Scientist: The target is a Fis family transcriptional regulator from Gammaproteobacteria, possibly just one domain of it, and the binder is a 77-residue minibinder.

Target: MRKTDKKTENQLRVILTDVCNHALETYPGFQWLTHQVNYSSFPDSLRIVCVFDIRENLSHFLAEQGKPALDTLIHQKLNAAGIRLKKPASQIHYDTEESCALENNGQWAERLR

Starting binder: QEEEMSEEEFRERIRRAARQLRDLMHELIQSFEDDSSEAQELFNKAKELQRRLRRRVDDGELEEIVEELEELIEELQ

Predicted structure:
């Protein structure tokens, strides 16, 4: 990992920890989030996956305009750090533990590939 | 042996544990590319600790969570 990539990774971890803390306090059913990145094509390669417990809670979150709100928060925090996403709505993904259990036998390694 | 902690110190310890736990879960996900069943098992344990930490915890529960978290971090070595 290049020195500048390590600095960017540390920035992402700080920012996304803050987002995760907010989401845990704000959205019923929110469980965790993670990111995936290929630094050779950053920031376009940045993917953020937000995970809820069950489909019902994710559906409720979406019905109450949670995605626009959380996408905007993430986008704003990244911009403040100089990380500009061209397509934040398509780079921020929402999933559930329930879907992983049903579709991938609970194997996040397979699902996040 | 109980130690008296200010409310601020207790909240800071909770925040620190939460940060360590998210970092651990992220590191474990990075290990999924190695197709490691150990990483998946440790990830499931880390998720359980995160669930416990989200509940309102007292000093004793926090100490238990921190001890288990430290054990998981050592196992990732």

What does the site look like?

Colleague: It spans a target helix bearing Glu9, Arg13, Thr17, Asn21 and Leu24, a strand from Gln31 to His35, and a patch around Trp108. Two binder helices lie against it. Every structure and every gain, loss or tie here is a computational estimate, not a measurement. Each mutant is compared with the template, the best design so far.

Scientist: Does H26D with Q40Y and F43I improve predicted binding, or is it a liability?

Colleague: It's a large liability. In the template, His26 hydrogen-bonds to the target's Glu9 and Thr34, Gln40 bonds to its Gln107, and Phe43 rests on its Trp32 and Trp108. The mutant has no reliable placement, so the cause is unclear.

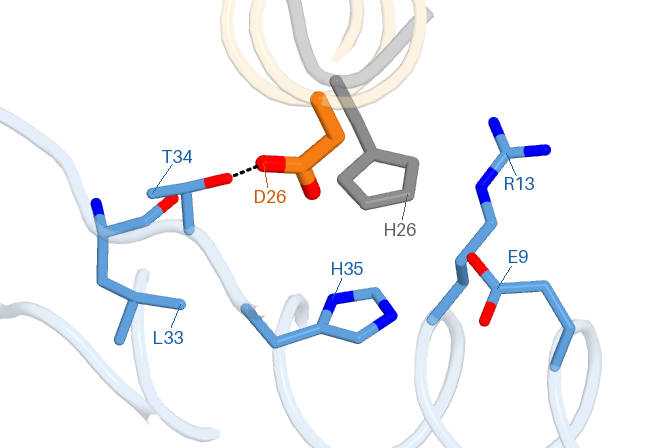
H26D near target Glu9, Thr34 and His35, with the old side chain gray, the new one orange and target residues blue. The close-ups each come from a single predicted structure, whose polar contacts are dashed; a bond that most other predictions lack is treated as absent in the text.

Scientist: Would H26N, Q50Y and R54Q strengthen the modelled grip?

Colleague: Yes, and this becomes the template. Asn26 hydrogen-bonds to the target's Thr34 and His35. Tyr50 lies against target Trp32, which glutamine only grazed, while Gln54 keeps arginine's contact with target Leu24 but loses a backbone bond. Either the new bonding or the aromatic packing could explain the gain.

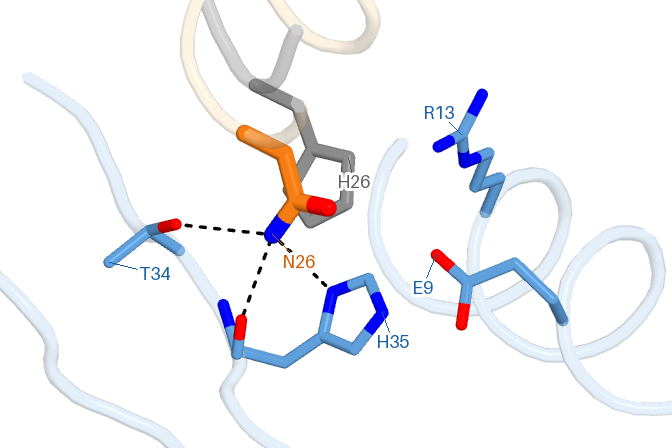
H26N beside target Glu9, Arg13, Thr34 and His35.

Scientist: What do E27V, F32D and Q40Y do to the complex's predicted strength?

Colleague: They weaken it greatly. Val27 cannot keep the salt bridge to target Arg13, and Asp32 abandons target Ala109. Tyr40 finds backbone bonds to the target's Gly106 and Gln107, apparently too little compensation.

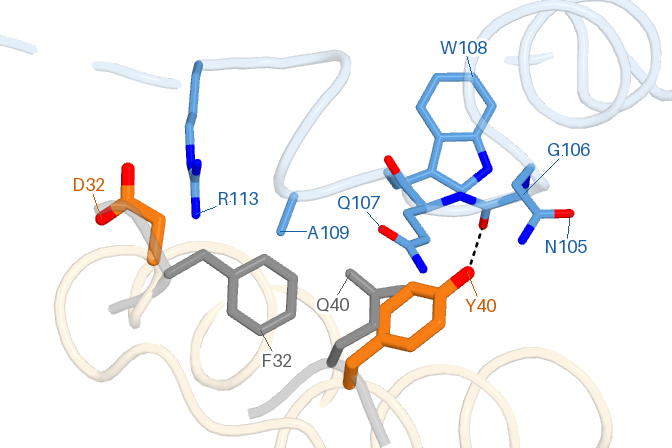
Q40Y and F32D around target Gly106, Gln107 and Ala109.

Scientist: Summarise the computed binding consequence of R22Q, F43E and R51M.

Colleague: Much reduced binding, in a different pose. Gln22 moves from the target's Thr17 and Cys20 to Asn10 and Val14, and Glu43 leaves the tryptophans for target Lys6. Met51 loses arginine's marginal contacts. A charge probably suits that aromatic patch poorly.

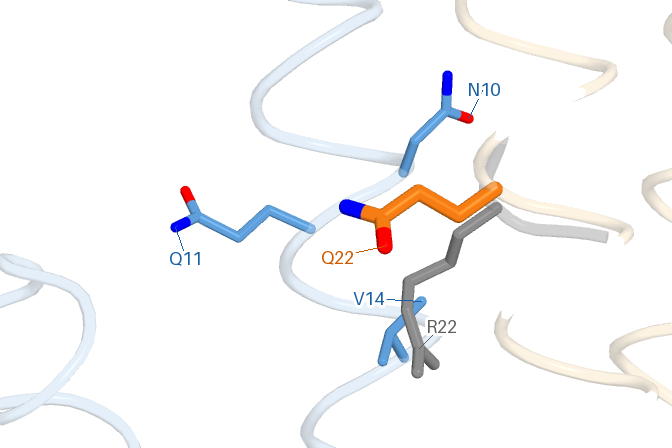
R22Q near target Asn10 and Val14, with the old binder laid onto the new pose.

Scientist: What is the expected affinity change for R19N, N26Y and I29W?

Colleague: A large decrease. Asn19 only brushes target Thr17, where arginine packed. Tyr26 contacts the target's Arg13 and His35 but loses the Thr34 bond. Trp29 reaches target Trp108 while leaving Trp32, and the binder's Phe43 loses Trp108, so crowding is plausible.

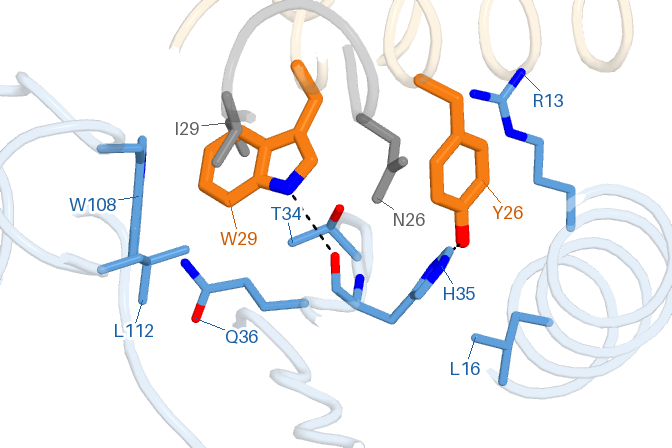
I29W and N26Y among target Arg13, Thr34, His35 and Trp108.

Scientist: Is D23Q a predicted gain or loss?

Colleague: Seemingly a heavy loss, with no dependable pose. Asp23 lies against target Arg13 in the template. Its negative charge may matter there, though that contact alone doesn't explain so large an effect.

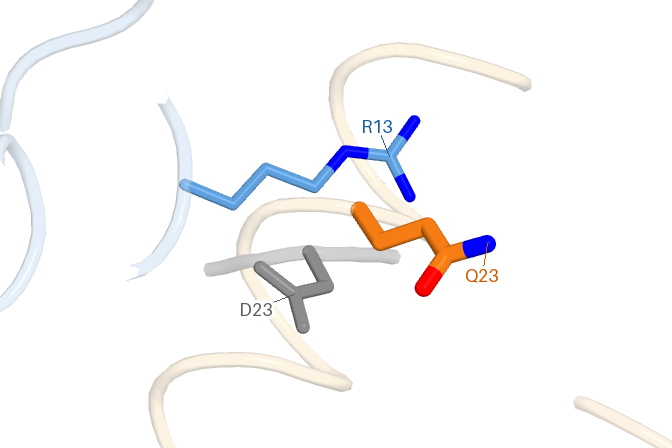
D23Q beside target Arg13.

Scientist: Do A18Q and Y50V help modelled binding, or hurt it?

Colleague: They hurt it. Gln18 adds a hydrogen bond to target Asn21, where alanine had no lasting contact, but Val50 gives up tyrosine's packing on target Trp32. An extra bond doesn't guarantee a better design.

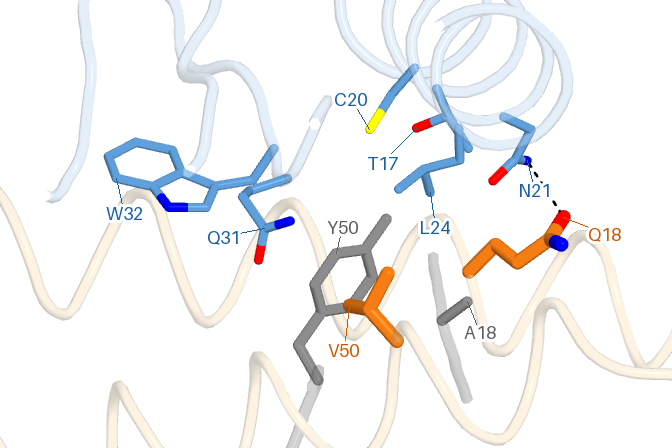
Y50V and A18Q near target Asn21, Leu24 and Trp32.

Scientist: Would N26F and K47M tighten the predicted grip?

Colleague: No, they weaken it sharply, leaving the pose uncertain. Phenylalanine cannot make Asn26's side-chain hydrogen bonds, and methionine cannot replace Lys47's salt bridge to target Glu97. This mutant doesn't separate the two.

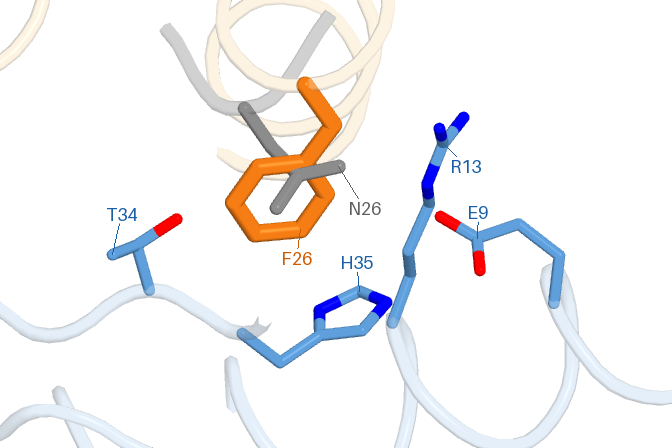
N26F near target Arg13, Thr34 and His35.

Scientist: What do R22I, N26K and F43V do to the modelled complex?

Colleague: They weaken it severely, and no trustworthy pose emerges. Ile22 shortens the side chain lying on target Thr17, Lys26 puts positive charge near target Arg13, and Val43 removes the ring facing the tryptophans. Any could contribute.

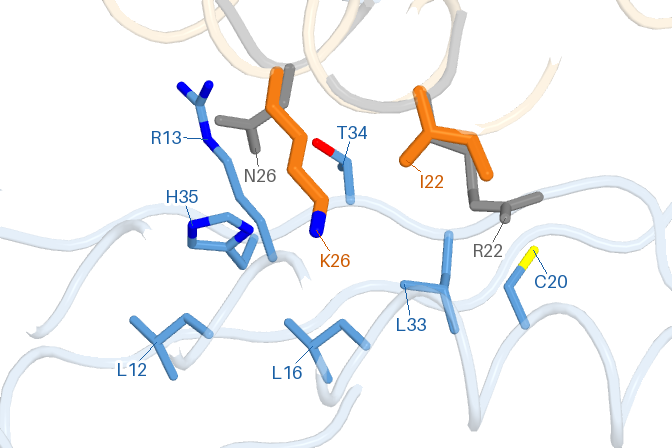
N26K and R22I near target Arg13, Cys20 and Thr34, with the mutant laid onto the template's pose.

Scientist: Sum up the prediction for R22Q, E27D and K47M.

Colleague: Greatly reduced binding, again without a credible pose. Gln22 drops a charge and Asp27 shortens the acid facing target Arg13. Both mutants carrying Met47 fare badly, which suggests the Glu97 salt bridge matters, without isolating it.

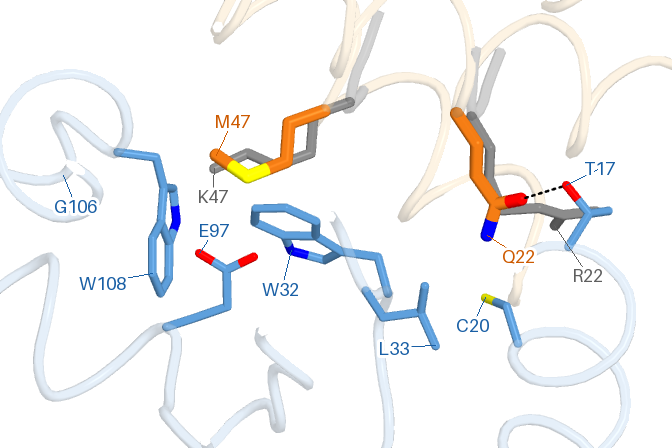
R22Q and K47M near target Thr17, Cys20, Trp32 and Glu97.

Scientist: What affinity change is expected from R22Q, D23M and E27D?

Colleague: A steep decrease. Gln22 trades packing on the target's Thr17 and Cys20 for a bond to its Leu33 backbone. Met23 still touches target Arg13, and Asp27 keeps the salt bridge. As with D23Q, losing the acid at 23 is a suspect.

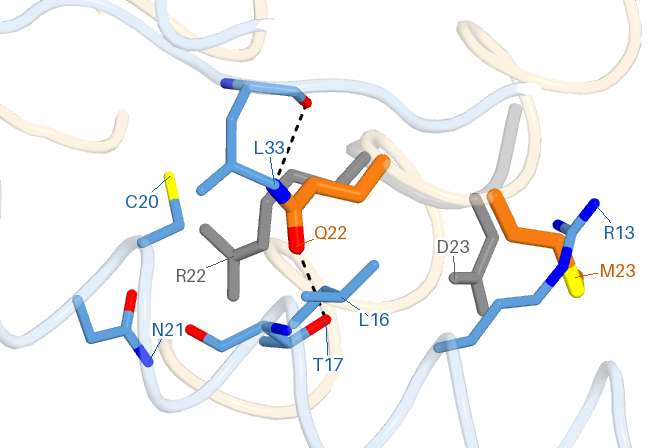
R22Q and D23M near target Arg13, Thr17 and Leu33.

Scientist: Are E27D, F32M and Y50V a computed gain or loss?

Colleague: Seemingly a wash, so the template stays. Asp27 holds target Arg13, Met32 only skims target Ala109, and Val50 leaves target Trp32. New contacts, binder Arg22 with Leu16 and binder Gln40 with Gly106, may compensate. Evidently a mutant can do without Tyr50.

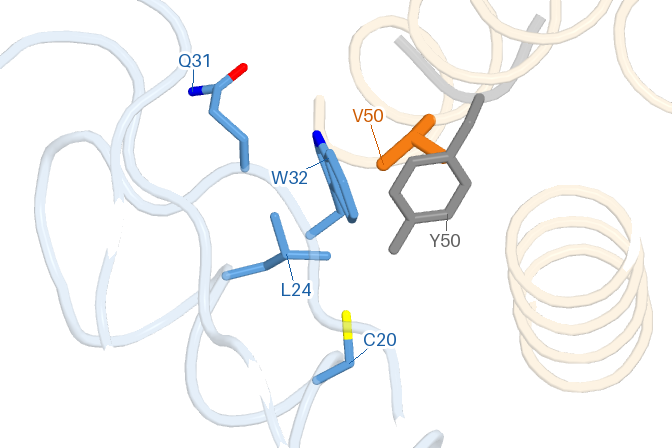
Y50V near target Leu24, Gln31 and Trp32.

Scientist: Are M25L, F32L and Q54N predicted to be an improvement or a liability?

Colleague: A major liability. Asn54 keeps target Leu24, but Leu25 and Leu32 lose close packing on the target's Trp32 and Ala109, respectively. Binder Tyr50 also leaves Trp32. Keeping side chains hydrophobic seems insufficient when their shape changes.

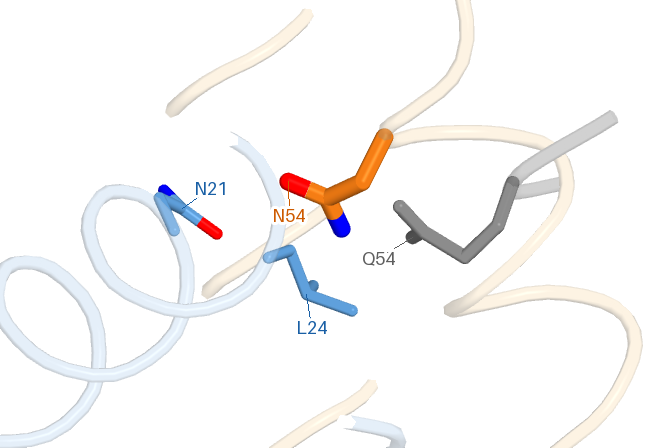
Q54N near target Asn21 and Leu24.

Scientist: Would M25F, N26S and Q54E strengthen the computed hold?

Colleague: No, it is far weaker, with no reliable pose to explain why. Phe25 puts a rigid ring where flexible methionine meets target Trp32, Ser26 has less reach toward the strand, and Glu54 brings charge beside target Leu24.

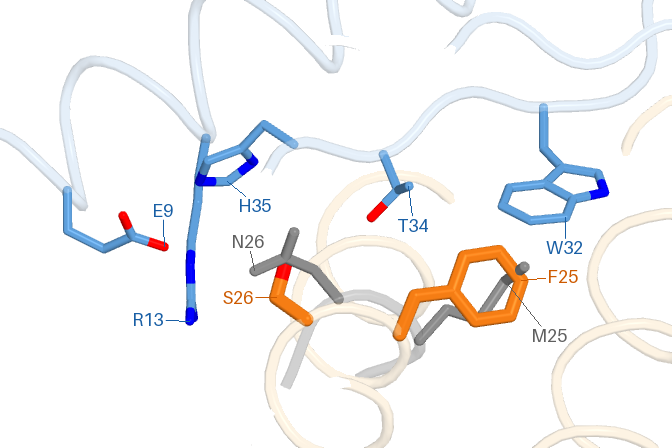
N26S and M25F near target Trp32, Thr34 and His35.

Scientist: What do N26F and E27D do to predicted binding strength?

Colleague: They increase it, giving a new template. Phe26 replaces hydrogen bonds with packing on the target's Arg13 and His35, whose flat groups suit a ring, and Asp27 keeps the salt bridge. Binder Gln30 gains a bond to target Glu9 and binder Phe32 reaches Trp108, although Ile29 and Tyr50 leave target Trp32. Both swaps also occur in much poorer mutants, so their partners appear to matter.

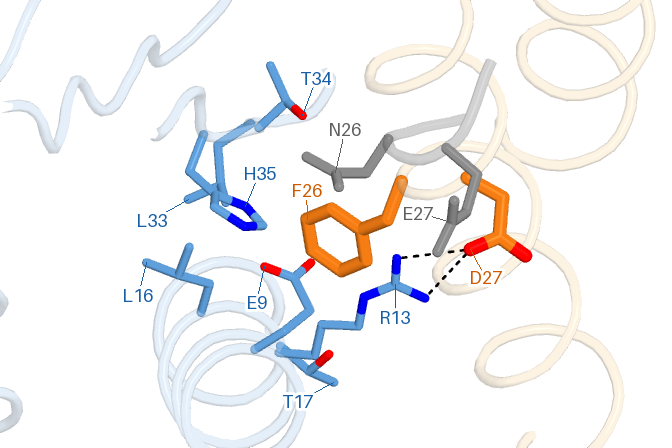
N26F and E27D around target Arg13, Thr34 and His35.

Scientist: Summarise the modelled effect of F32M and F43L.

Colleague: Strongly reduced binding. Met32 keeps target Ala109 but loses Trp108 and Leu112, while Leu43 leaves target Trp32 and scarcely reaches Trp108. Met32 is tolerated in an earlier mutant, so the cost may lie in Leu43, or in removing both rings from this template.

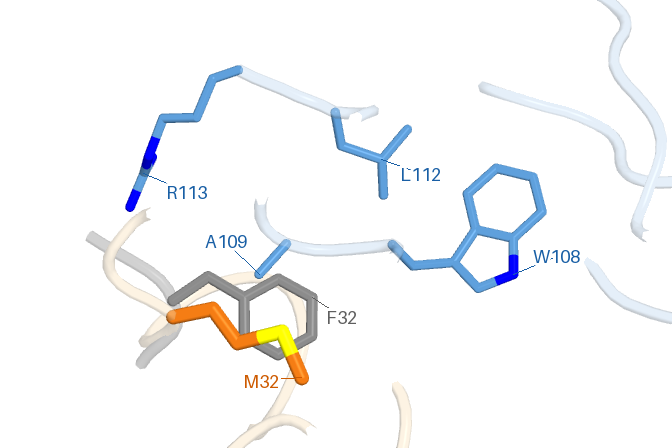
F32M near target Trp108, Ala109 and Leu112.

Scientist: What is the expected affinity change for R22Q alone?

Colleague: An increase, and the swap is kept. Arg22 bonds to target Thr17 and packs against it and Cys20; Gln22 stays on Thr17 and bonds to Asn21 instead. Binder Phe26 gains target Thr34 and binder Ile29 regains Trp32, suggesting a snugger fit. The earlier losses with R22Q involve other swaps and another template.

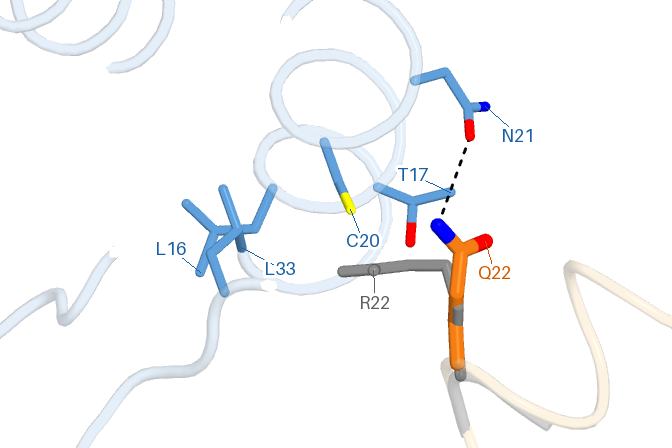
R22Q near target Thr17, Cys20 and Asn21.

Scientist: Which design is best overall?

Colleague: That one, carrying R22Q, H26F, E27D, Q50Y and R54Q relative to the start. It is predicted to bind far better, with a confidently modelled interface.

Final binder: QEEEMSEEEFRERIRRAARQLQDLMFDLIQSFEDDSSEAQELFNKAKELYRRLQRRVDDGELEEIVEELEELIEELQ

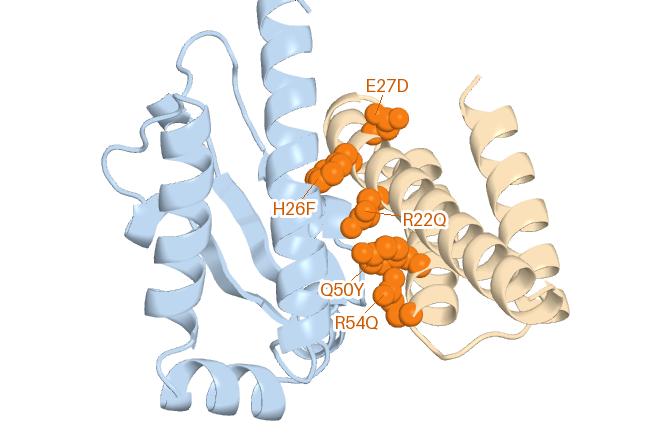
The final complex, with the target pale blue, the binder pale orange and side chains that differ from the start as orange spheres.

Scientist: So what does this target want from a binder?

Colleague: The predictions favor a hydrophobic centre: binder Met25, Ile29, Phe32 and Phe43 covering the target's Trp32, Trp108 and Leu112. Around it, they favor acids at binder positions 23 and 27 near target Arg13, Lys47 paired with target Glu97, and hydrogen bonds from Gln22, Gln30 and Gln40. Position 26 can use asparagine's bonding or, alongside Asp27, phenylalanine's packing. Tyr50 ends up on target Leu24 and seems more negotiable.

They disfavor replacing Asp23 with glutamine, the only loss traced to a single swap. Mutants that shrink or charge Phe43, remove Lys47's charge, put a charge at 26, or reshape Met25 or Ile29 also all fare badly, though those swaps always come with others.